# Side-chain replacements in a nanobody against a copper-binding protein

The target is a copper-binding protein from Pseudomonadota, possibly a single domain of it: MKKMIVLIAALTLSAPLYAQPAAPAAAAASVMSDGVVRKIDTSTNKITLKHGPIANLDMPGMTMVFRVVSPTLLNNVKVGDTVKFRVEKINGAMTVMDIQPVK

The starting nanobody is: EVQLVESGGGLVQPGRSLTLSCAASGFTSGTHADGWYRQAPGKQRELVAAIAGSNTNYIDSVRGRFTISRDNAKNSIYLQMNSLRPEDTALYYCAREVWSGRTIDSYEYWGQGTQVTVSS

The predicted pose of the binder on its target:
């Protein structure tokens, strides 16, 4: 009983951490995309980005309006900024989970 | 060089429908994304709807009322506007973004605009 618990824990440290999570979802959560801020709407907590391809959503480059997961993300950027951002589809809505200026 | 010409604007009563058309001409190499924007007097120009391949995006105030579509054979982009409201009154522009192969670099082309006025 005690030895089996130790063996299971050891196996999880060596390989399953990368192999057993729903790998597509875990890989998608790490993807950052490129964009330029076109508009910030703090009254509705939206941001308009001209973005390059978004790999985790199989989306080509286009200009879109996104929700932000937290209004405080809008404080980190301004119109005209080149950014790196991460997006997920939350309840059917394209939602920026993280965004940071690059230059 | 791409040229874009909008048409279909006009004066309509609230609750009515209009279809805007945008005829694109000239060479488009690579992929492109198209959009409809609007600018009301005293306001900044805002995205209304965008389309790239099968992907569409709408601002919340028009979702469910407006539909963007594209006819690649005619090189034309459309905006079907149903249930028009006075707040939809604006100069409407068609735009095309042509991607050069870098992830963020694109060339932007704009039409001259077509006026939509929603008033009783």
């Amino acid at each position: 009983m005690k030895k089996m618990i130790v063996l299971i824990a050891a196996l999880t440290l060596s390989a399953p951490l990368y192999a057993q999570p729903a790998a597509p979802a875990a890989a998608a959560a790490s993807v950052m995309s490129d964009g330029v801020v076109r508009k910030i709407d703090t009254s509705t907590n939206k941001i308009t980005l001209k973005h390059g391809p978004i790999a985790n959503l199989d989306m080509p480059g286009m200009t879109m309006v996104f929700r932000v997961v937290s209004p405080t993300l809008l404080n980190n950027v301004k119109v005209g900024d080149t950014v790196k951002f991460r997006v997920e589809k939350i309840n059917g809505a394209m939602t920026v989970m993280d965004i940071q200026p690059v230059k | 060089e791409v040229q874009l010409v909008e048409s279909g604007g006009g004066l309509v009563q609230p609750g009515r429908s209009l279809t805007l058309s945008c005829a694109a001409s000239g060479f488009t190499s690579g992929t492109h994304a198209d959009g409809w924007y609007r600018q009301a007097p005293g306001k900044q120009r805002e995205l209304v709807a965008a389309i790239a391949g099968s992907n569409t995006n709408y601002i919340d105030s028009v979702r469910g009322r407006f539909t963007i579509s594209r006819d690649n054979a005619k090189n034309s982009i459309y905006l079907q506007m149903n249930s028009l409201r006075p707040e939809d009154t604006a100069l409407y522009y068609c735009a095309r973004e042509v991607w050069s192969g870098r992830t963020i670099d694109s060339y932007e082309y704009w039409g001259q605009g077509t006026q939509v006025t929603v008033s009783s």

The site spans target strands bearing charged residues such as Lys39 and Lys50, the stretch from Met62 to Val65, and loops around Gly52 and Met59. All structures and binding effects here are computed, not measured. Numbering is sequential along each chain and follows no antibody scheme. Below, residues belong to the binder unless marked as the target's, and replacements carry forward only when they improve on the running best.

## CDR2 and CDR3 along the methionine-rich strand

Trial 1 changes Asn55 to Arg, Asn57 to Glu and Glu97 to Ala. In CDR2, Asn55 rests on target Met59, while Asn57 touches target Met64 and hydrogen-bonds to the target's Val65 backbone. Glu97, in CDR3, bonds to target Thr63 and pairs with target Arg38. The variant is predicted to bind far worse than the start. It has no reliable pose, so lost polar contacts are only a possible cause.

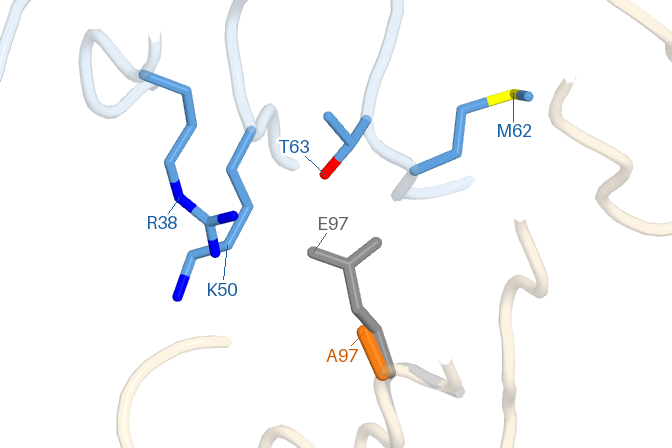
Glu97 to Ala, overlaid on the earlier pose, with the old side chain gray, the new one orange and target Arg38 and Thr63 blue. These views use one predicted model apiece and draw its polar contacts as dashes; the discussion ignores those that don't recur across predictions.

Trial 2 takes Asn57 to Leu, Glu97 to Ser and Ser106 to Trp, altering hydrogen-bond partners of target Val65, Thr63 and Lys50, respectively. The calculation strongly disfavors it and leaves its placement uncertain. Serine may be too short to stand in for Glu97.

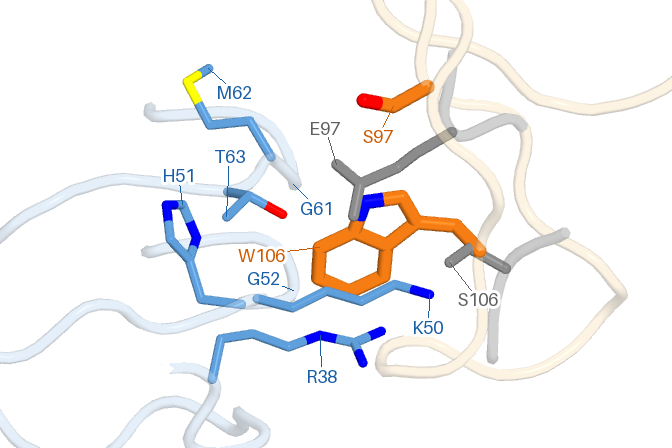
Ser106 to Trp and Glu97 to Ser near target Arg38, Lys50 and Thr63.

Trial 3 combines Asn55 to Trp, Glu97 to Trp and Thr103 to Leu. The first two sites contact target Met59 and Thr63, and Thr103 grazes target Asp34 and His51 to Pro53. Much weaker binding is predicted, with no dependable structure. An indole plausibly fits poorly where a carboxylate accepts hydrogen bonds.

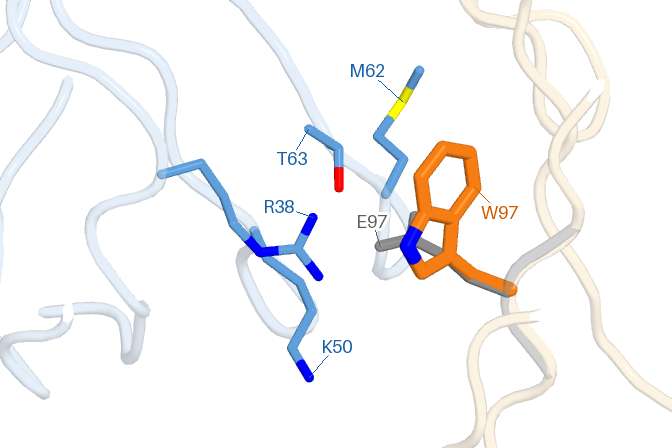
Glu97 to Trp, overlaid on the earlier pose, beside target Arg38 and Thr63.

Trial 4 changes Ala50 to Tyr and Ser106 to Glu. Ala50 just reaches target Met62 and Thr63, and Ser106 bonds to target Lys50. The pair is predicted to be highly deleterious. No trustworthy pose emerges, but tyrosine may crowd the strand, outweighing any attraction between glutamate and lysine.

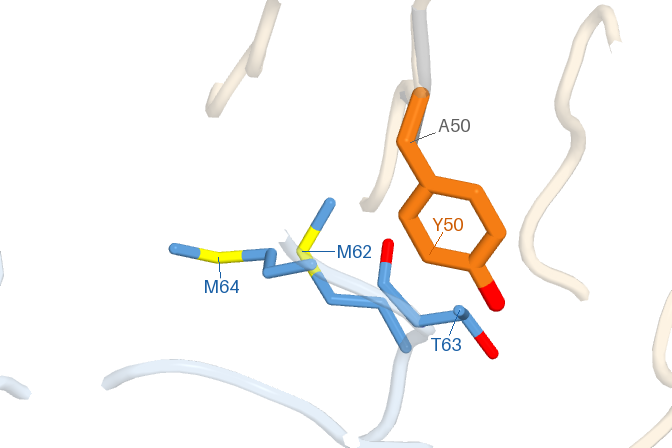
Ala50 to Tyr, overlaid on the earlier pose, against target Met62, Thr63 and Met64.

## CDR3 around target Lys50 and Gly61

Trial 5 brings Asn55 to Met, Ile59 to Leu and Trp99 to Arg. Asn55 and Ile59 touch target Met59 and Val65, respectively. Trp99 lies across target Lys50 to Gly52, Gly61 and Met62, bonding to the Gly61 backbone. The set is predicted to weaken binding. Met55 adds target Pro60, but Leu59 disengages, Arg99 holds only target Gly61 and the His51 backbone, and Glu97 loses target Arg38 and the Thr63 backbone. Arginine probably substitutes poorly for a broad ring.

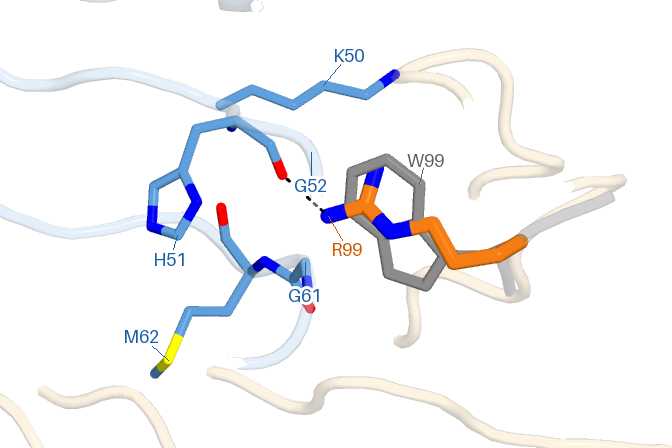
Trp99 to Arg among target Lys50, His51, Gly61 and Met62.

Trial 6 changes Ile51 to Val, Ser106 to Asp and Glu108 to Tyr. Ile51 brushes target Met62, Ser106 bonds to target Lys50, and Glu108 pairs with target Arg38. Predicted binding is far worse, and the pose is unresolved. Both acids tried at 106 now accompany losses, though neither is tested alone.

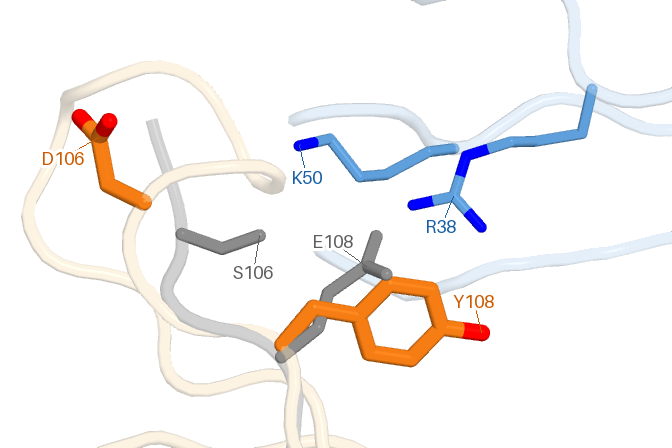
Glu108 to Tyr and Ser106 to Asp, overlaid on the earlier pose, near target Arg38 and Lys50.

Trial 7 takes Trp99 to Tyr and Ile104 to Leu. Trp99 spans the target's His51 and Gly61 segments, while Ile104 touches target Gly35 and His51 and bonds through its backbone to target Lys50. The variant is predicted to bind better and becomes the running best. Tyr99 meets target Gly61 and bonds to the target's Met62 backbone. Leu104 keeps the old contacts and adds target Asp34, although Glu97 loses its salt bridge. Leucine's shape may fit better, but either replacement could be responsible.

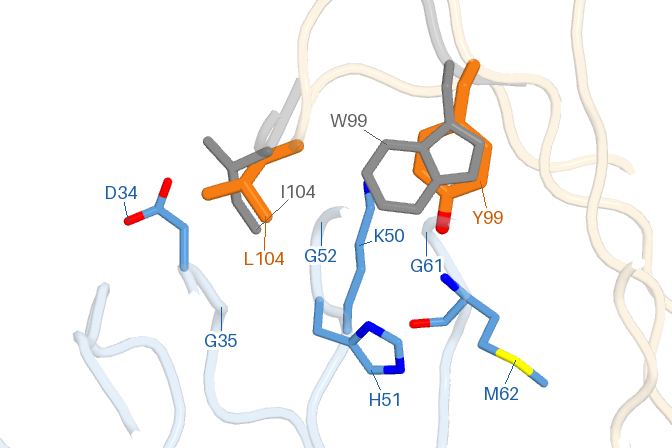
Ile104 to Leu and Trp99 to Tyr with target Asp34, Gly35, His51, Gly61 and Met62.

## Contacts from target Gly61 to Val65

Trial 8 changes Asn57 to Tyr and Tyr99 to Trp, where the old residues bond to the target backbone at Val65 and Met62. The calculation heavily disfavors the pair, and no credible pose results. Since the starting design accommodates Trp99, suspicion falls on the bulkier residue at 57.

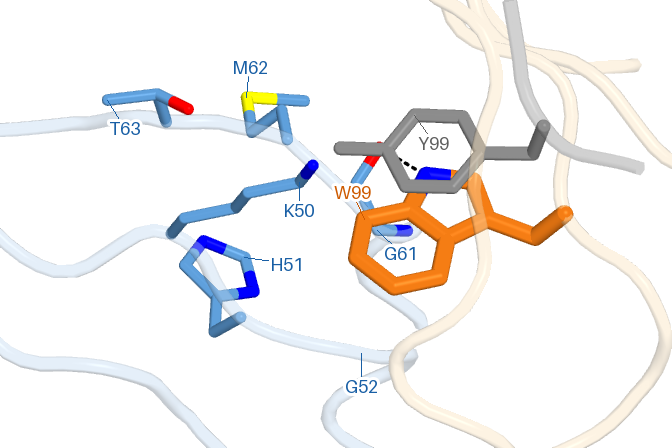
Tyr99 to Trp beside target Lys50, His51, Gly61 and Met62.

Trial 9 combines Ala33 to Gln, Asn57 to Asp and Glu108 to Ala. Ala33, in CDR1, sits against target Met62, Asn57 against target Met64 and Val65, and Glu108 opposite target Arg38. The variant is predicted to bind much more weakly and cannot be placed reliably. Crowding at 33 or an unwelcome charge at 57 could contribute.

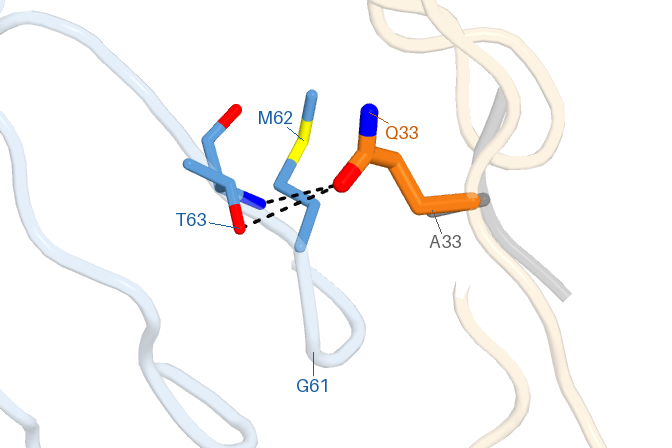
Ala33 to Gln next to target Gly61, Met62 and Thr63.

Trial 10 shortens Glu97 to Asp and Thr103 to Ser. Glu97 bonds to the side chain and backbone of target Thr63, and Thr103 now rests on target Gly52 and Pro53. These replacements are predicted to weaken binding greatly. The pose is uncertain, but charge and hydroxyl are both preserved, which suggests that reach or packing matters.

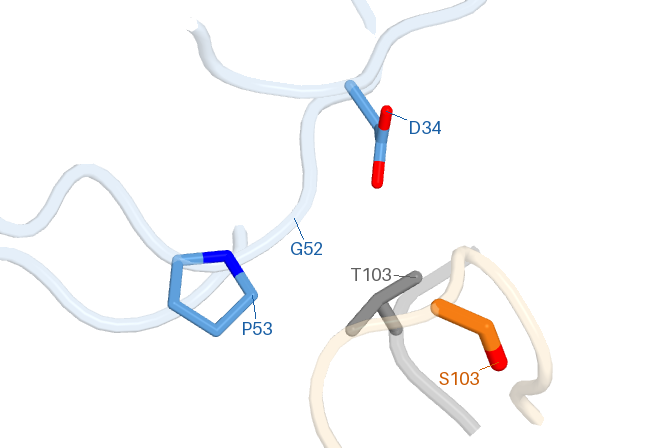
Thr103 to Ser near target Asp34, Gly52 and Pro53.

Trial 11 changes Asn57 to Val, Tyr99 to Ser and Thr103 to Met, at sites touching target Met64, Gly61 and Pro53, respectively. The set is predicted to be strongly deleterious, with no settled geometry. Losing the amide at 57 or the ring at 99 is a plausible cause.

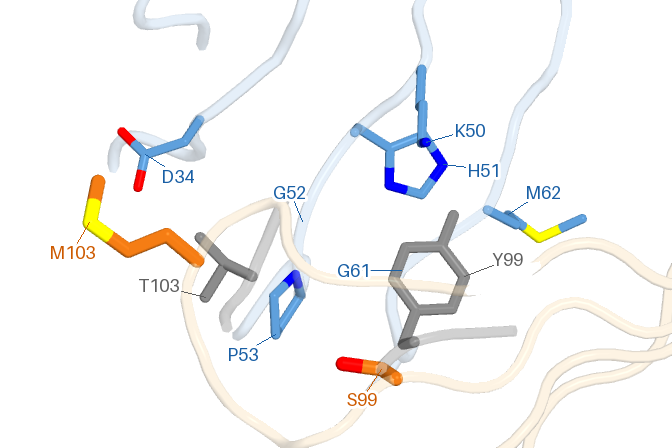
Thr103 to Met and Tyr99 to Ser with target Gly52, Pro53, Gly61 and Met62.

## CDR2 and the loop at target Pro60

Trial 12 takes Asn55 to Tyr, Arg102 to Gly and Glu108 to Ala. Asn55 touches target Met59, Arg102 has no lasting partner, and Glu108 pairs with target Arg38. The variant is predicted to bind more tightly, and all three replacements join the running best. Tyr55 lies against target Met59, Pro60 and Met94 and bonds to the target's Leu57 backbone. Gly102 and Ala108 make no stable contact. Elsewhere, Leu47 and Ile59 lose their packing with target Val65, Asp60 loses a salt bridge to target Arg67, and Arg63 nears the like-charged target Lys46. An aromatic ring on a nonpolar patch may outweigh these costs, though its effect is not isolated.

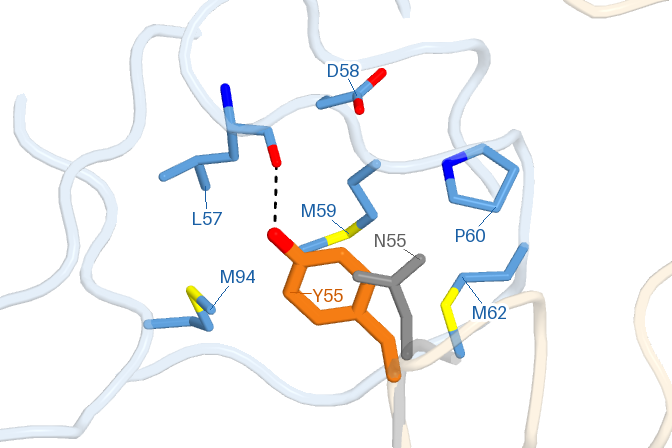
Asn55 to Tyr with target Leu57, Met59, Pro60 and Met94.

Trial 13 changes Ala52 to Val and Ile59 to Leu. Ala52 abuts target Met62, and Ile59 now only skims target Val65. The calculation disfavors this by a wide margin. Val52 adds target Pro60, Tyr55 adds target Asp58, Arg63 leaves target Lys46, and Leu59 loses touch. These contacts do not explain so large a drop.

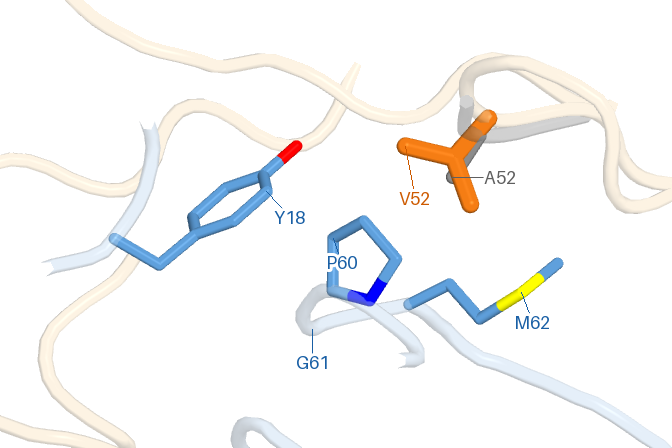
Ala52 to Val beside target Pro60, Gly61 and Met62.

Trial 14 brings Asn57 to Tyr, Glu97 to His and Tyr99 to Trp, replacing hydrogen-bond partners of target Val65, Thr63 and Met62. Far worse binding is predicted, and the pose shifts. Tyr57 keeps the backbone bond and reaches target Met94, His97 trades target Thr63 for Met62, and Trp99 moves to target Pro53 and Pro60. Ala33 and Ala52 leave target Met62, and Glu46 loses its salt bridge to target Lys39. Glu97 may help hold the binder in register.

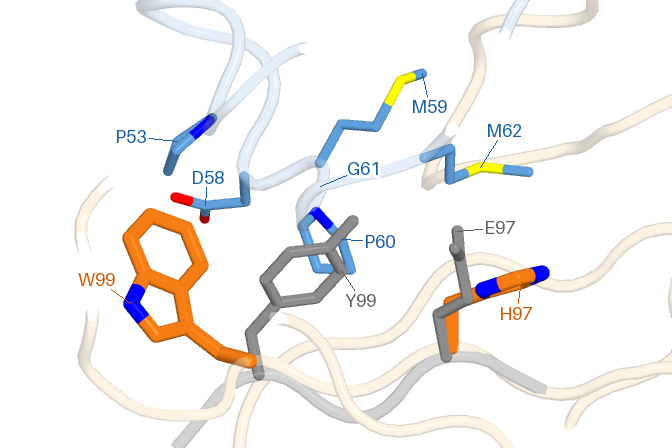
Tyr99 to Trp and Glu97 to His, with the old binder overlaid on the new pose, near target Pro53, Pro60 and Met62.

Trial 15 changes Ala52 to Leu, Asn57 to His and Tyr99 to Phe. Ala52 and Tyr99 both meet target Met62, and Asn57 meets target Met64 and Val65. The set is predicted to weaken binding sharply. His57 preserves the old contacts, Phe99 packs without a hydrogen bond, and Leu52 moves to target Pro60. Contacts with target Val65 and Arg67 return, but Ala33 loses target Met62, Glu46 target Lys39, and Tyr55 target Leu57. Together with trial 13, this suggests that extra bulk at 52 disturbs the fit.

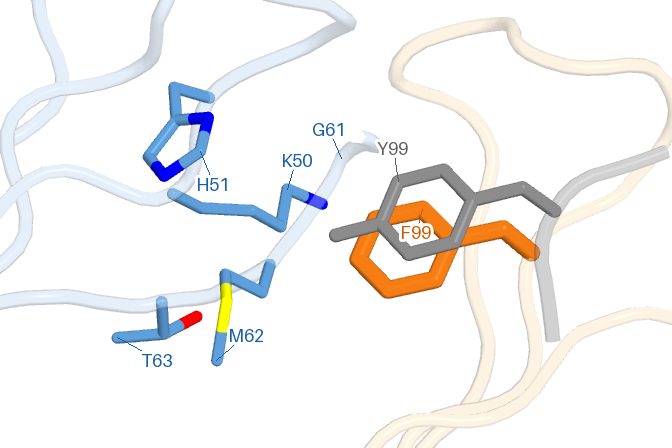
Tyr99 to Phe near target Lys50, Gly61 and Met62.

## CDR1 and its neighboring loops

Trial 16 combines Ala33 to Tyr, Tyr99 to Asn and Thr103 to Leu. Ala33 and Tyr99 contact target Met62, while Thr103 lightly touches target Gly52 and Pro53. The variant is predicted to bind far more weakly and has no convincing pose. Too much bulk at 33 or too little at 99 may be responsible.

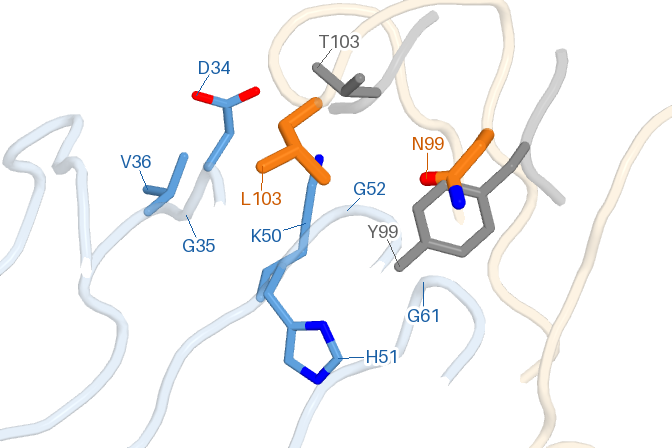
Thr103 to Leu and Tyr99 to Asn, overlaid on the earlier pose, near target Asp34, His51, Gly52 and Gly61.

Trial 17 takes His32 to Tyr, Tyr99 to Trp and Thr103 to Arg. His32 has no steady partner, Tyr99 covers target Gly61 and Met62, and Thr103 grazes target Gly52 and Pro53. The calculation favors this set, which becomes the running best. Tyr32 remains unengaged, Trp99 recovers its broad starting contacts, and Arg103 forms a salt bridge with target Asp34, despite nearby target Lys84. Wider packing and the new charge pair are likely contributors, although their shares are unknown.

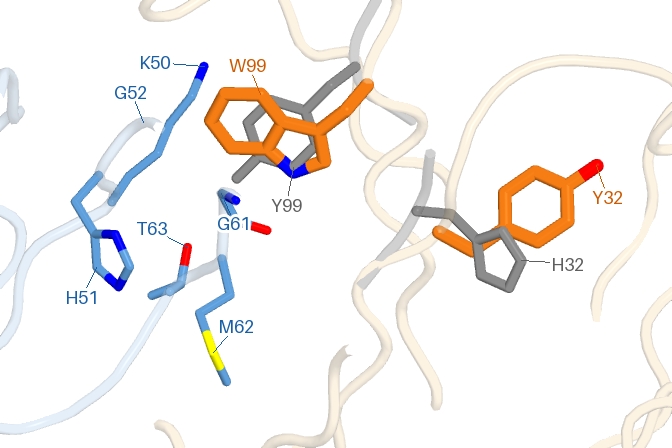
Tyr99 to Trp and His32 to Tyr with target Lys50, His51, Gly61 and Met62.

Trial 18 changes Ala52 to Val, Asn57 to Val and Trp99 to Ser. Ala52 touches target Met62, Asn57 bonds to target Val65, and Trp99 bridges the target's His51 and Gly61 segments. The set is predicted to be severely deleterious, and the placement is unclear. Serine presumably cannot cover the indole's surface, and both valines appear in earlier losses.

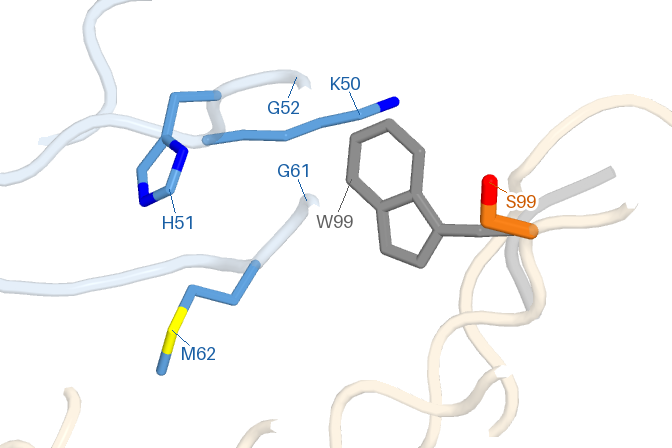
Trp99 to Ser among target Lys50, His51, Gly52, Gly61 and Met62.

Trial 19 brings Ala33 to Lys, Gly53 to Tyr and Ser106 to Lys. Ala33 meets target Met62, Gly53 just reaches target Pro60, and Ser106 bonds to target Lys50. Much worse binding is predicted, without a reliable pose. Crowding at the small positions and repulsion from target Lys50 are both plausible.

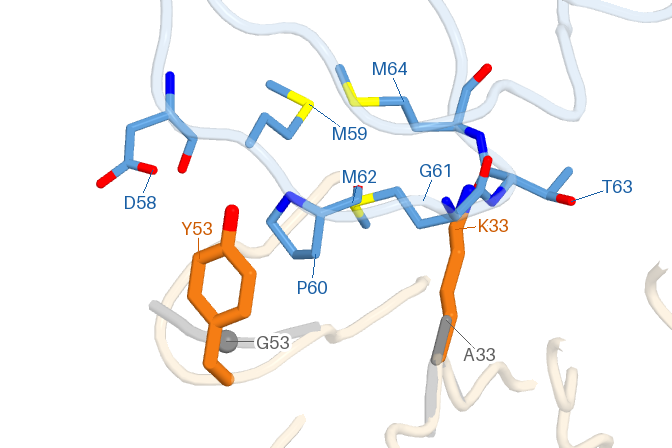
Gly53 to Tyr and Ala33 to Lys, overlaid on the earlier pose, near target Pro60 and Met62.

## The whole interface

The best design comes from trial 17 and is predicted to bind far better than the start. It carries His32 to Tyr, Asn55 to Tyr, Arg102 to Gly, Thr103 to Arg, Ile104 to Leu and Glu108 to Ala, with Trp99 restored.

Its sequence is: EVQLVESGGGLVQPGRSLTLSCAASGFTSGTYADGWYRQAPGKQRELVAAIAGSYTNYIDSVRGRFTISRDNAKNSIYLQMNSLRPEDTALYYCAREVWSGGRLDSYAYWGQGTQVTVSS

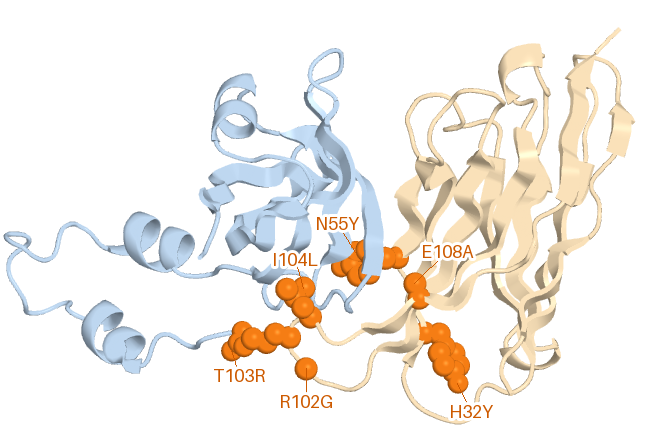
The final complex, with the target pale blue, the binder pale orange and side chains that differ from the start as orange spheres.

Because every trial bundles replacements, preferences at single positions are inferences. The predictions favor aromatic side chains along the target's Met59 to Met62 segment: Tyr at 55 and Trp or Tyr at 99, each combining packing with a hydrogen bond to the target backbone. They favor small Ala33 and Ala52 against target Met62, with polar Asn57, Glu97 and Ser106 bonding to target Val65, Thr63 and Lys50. Near target Asp34, they favor a positive Arg103 and a nonpolar Leu104. Framework Glu46 and Asp60 pair with target Lys39 and Lys46 but are untested, while salt bridges to target Arg38 appear dispensable.

The predictions disfavor combinations that enlarge positions 33, 50, 52 or 53, remove the ring at 99, or replace Asn57, Glu97 or Ser106.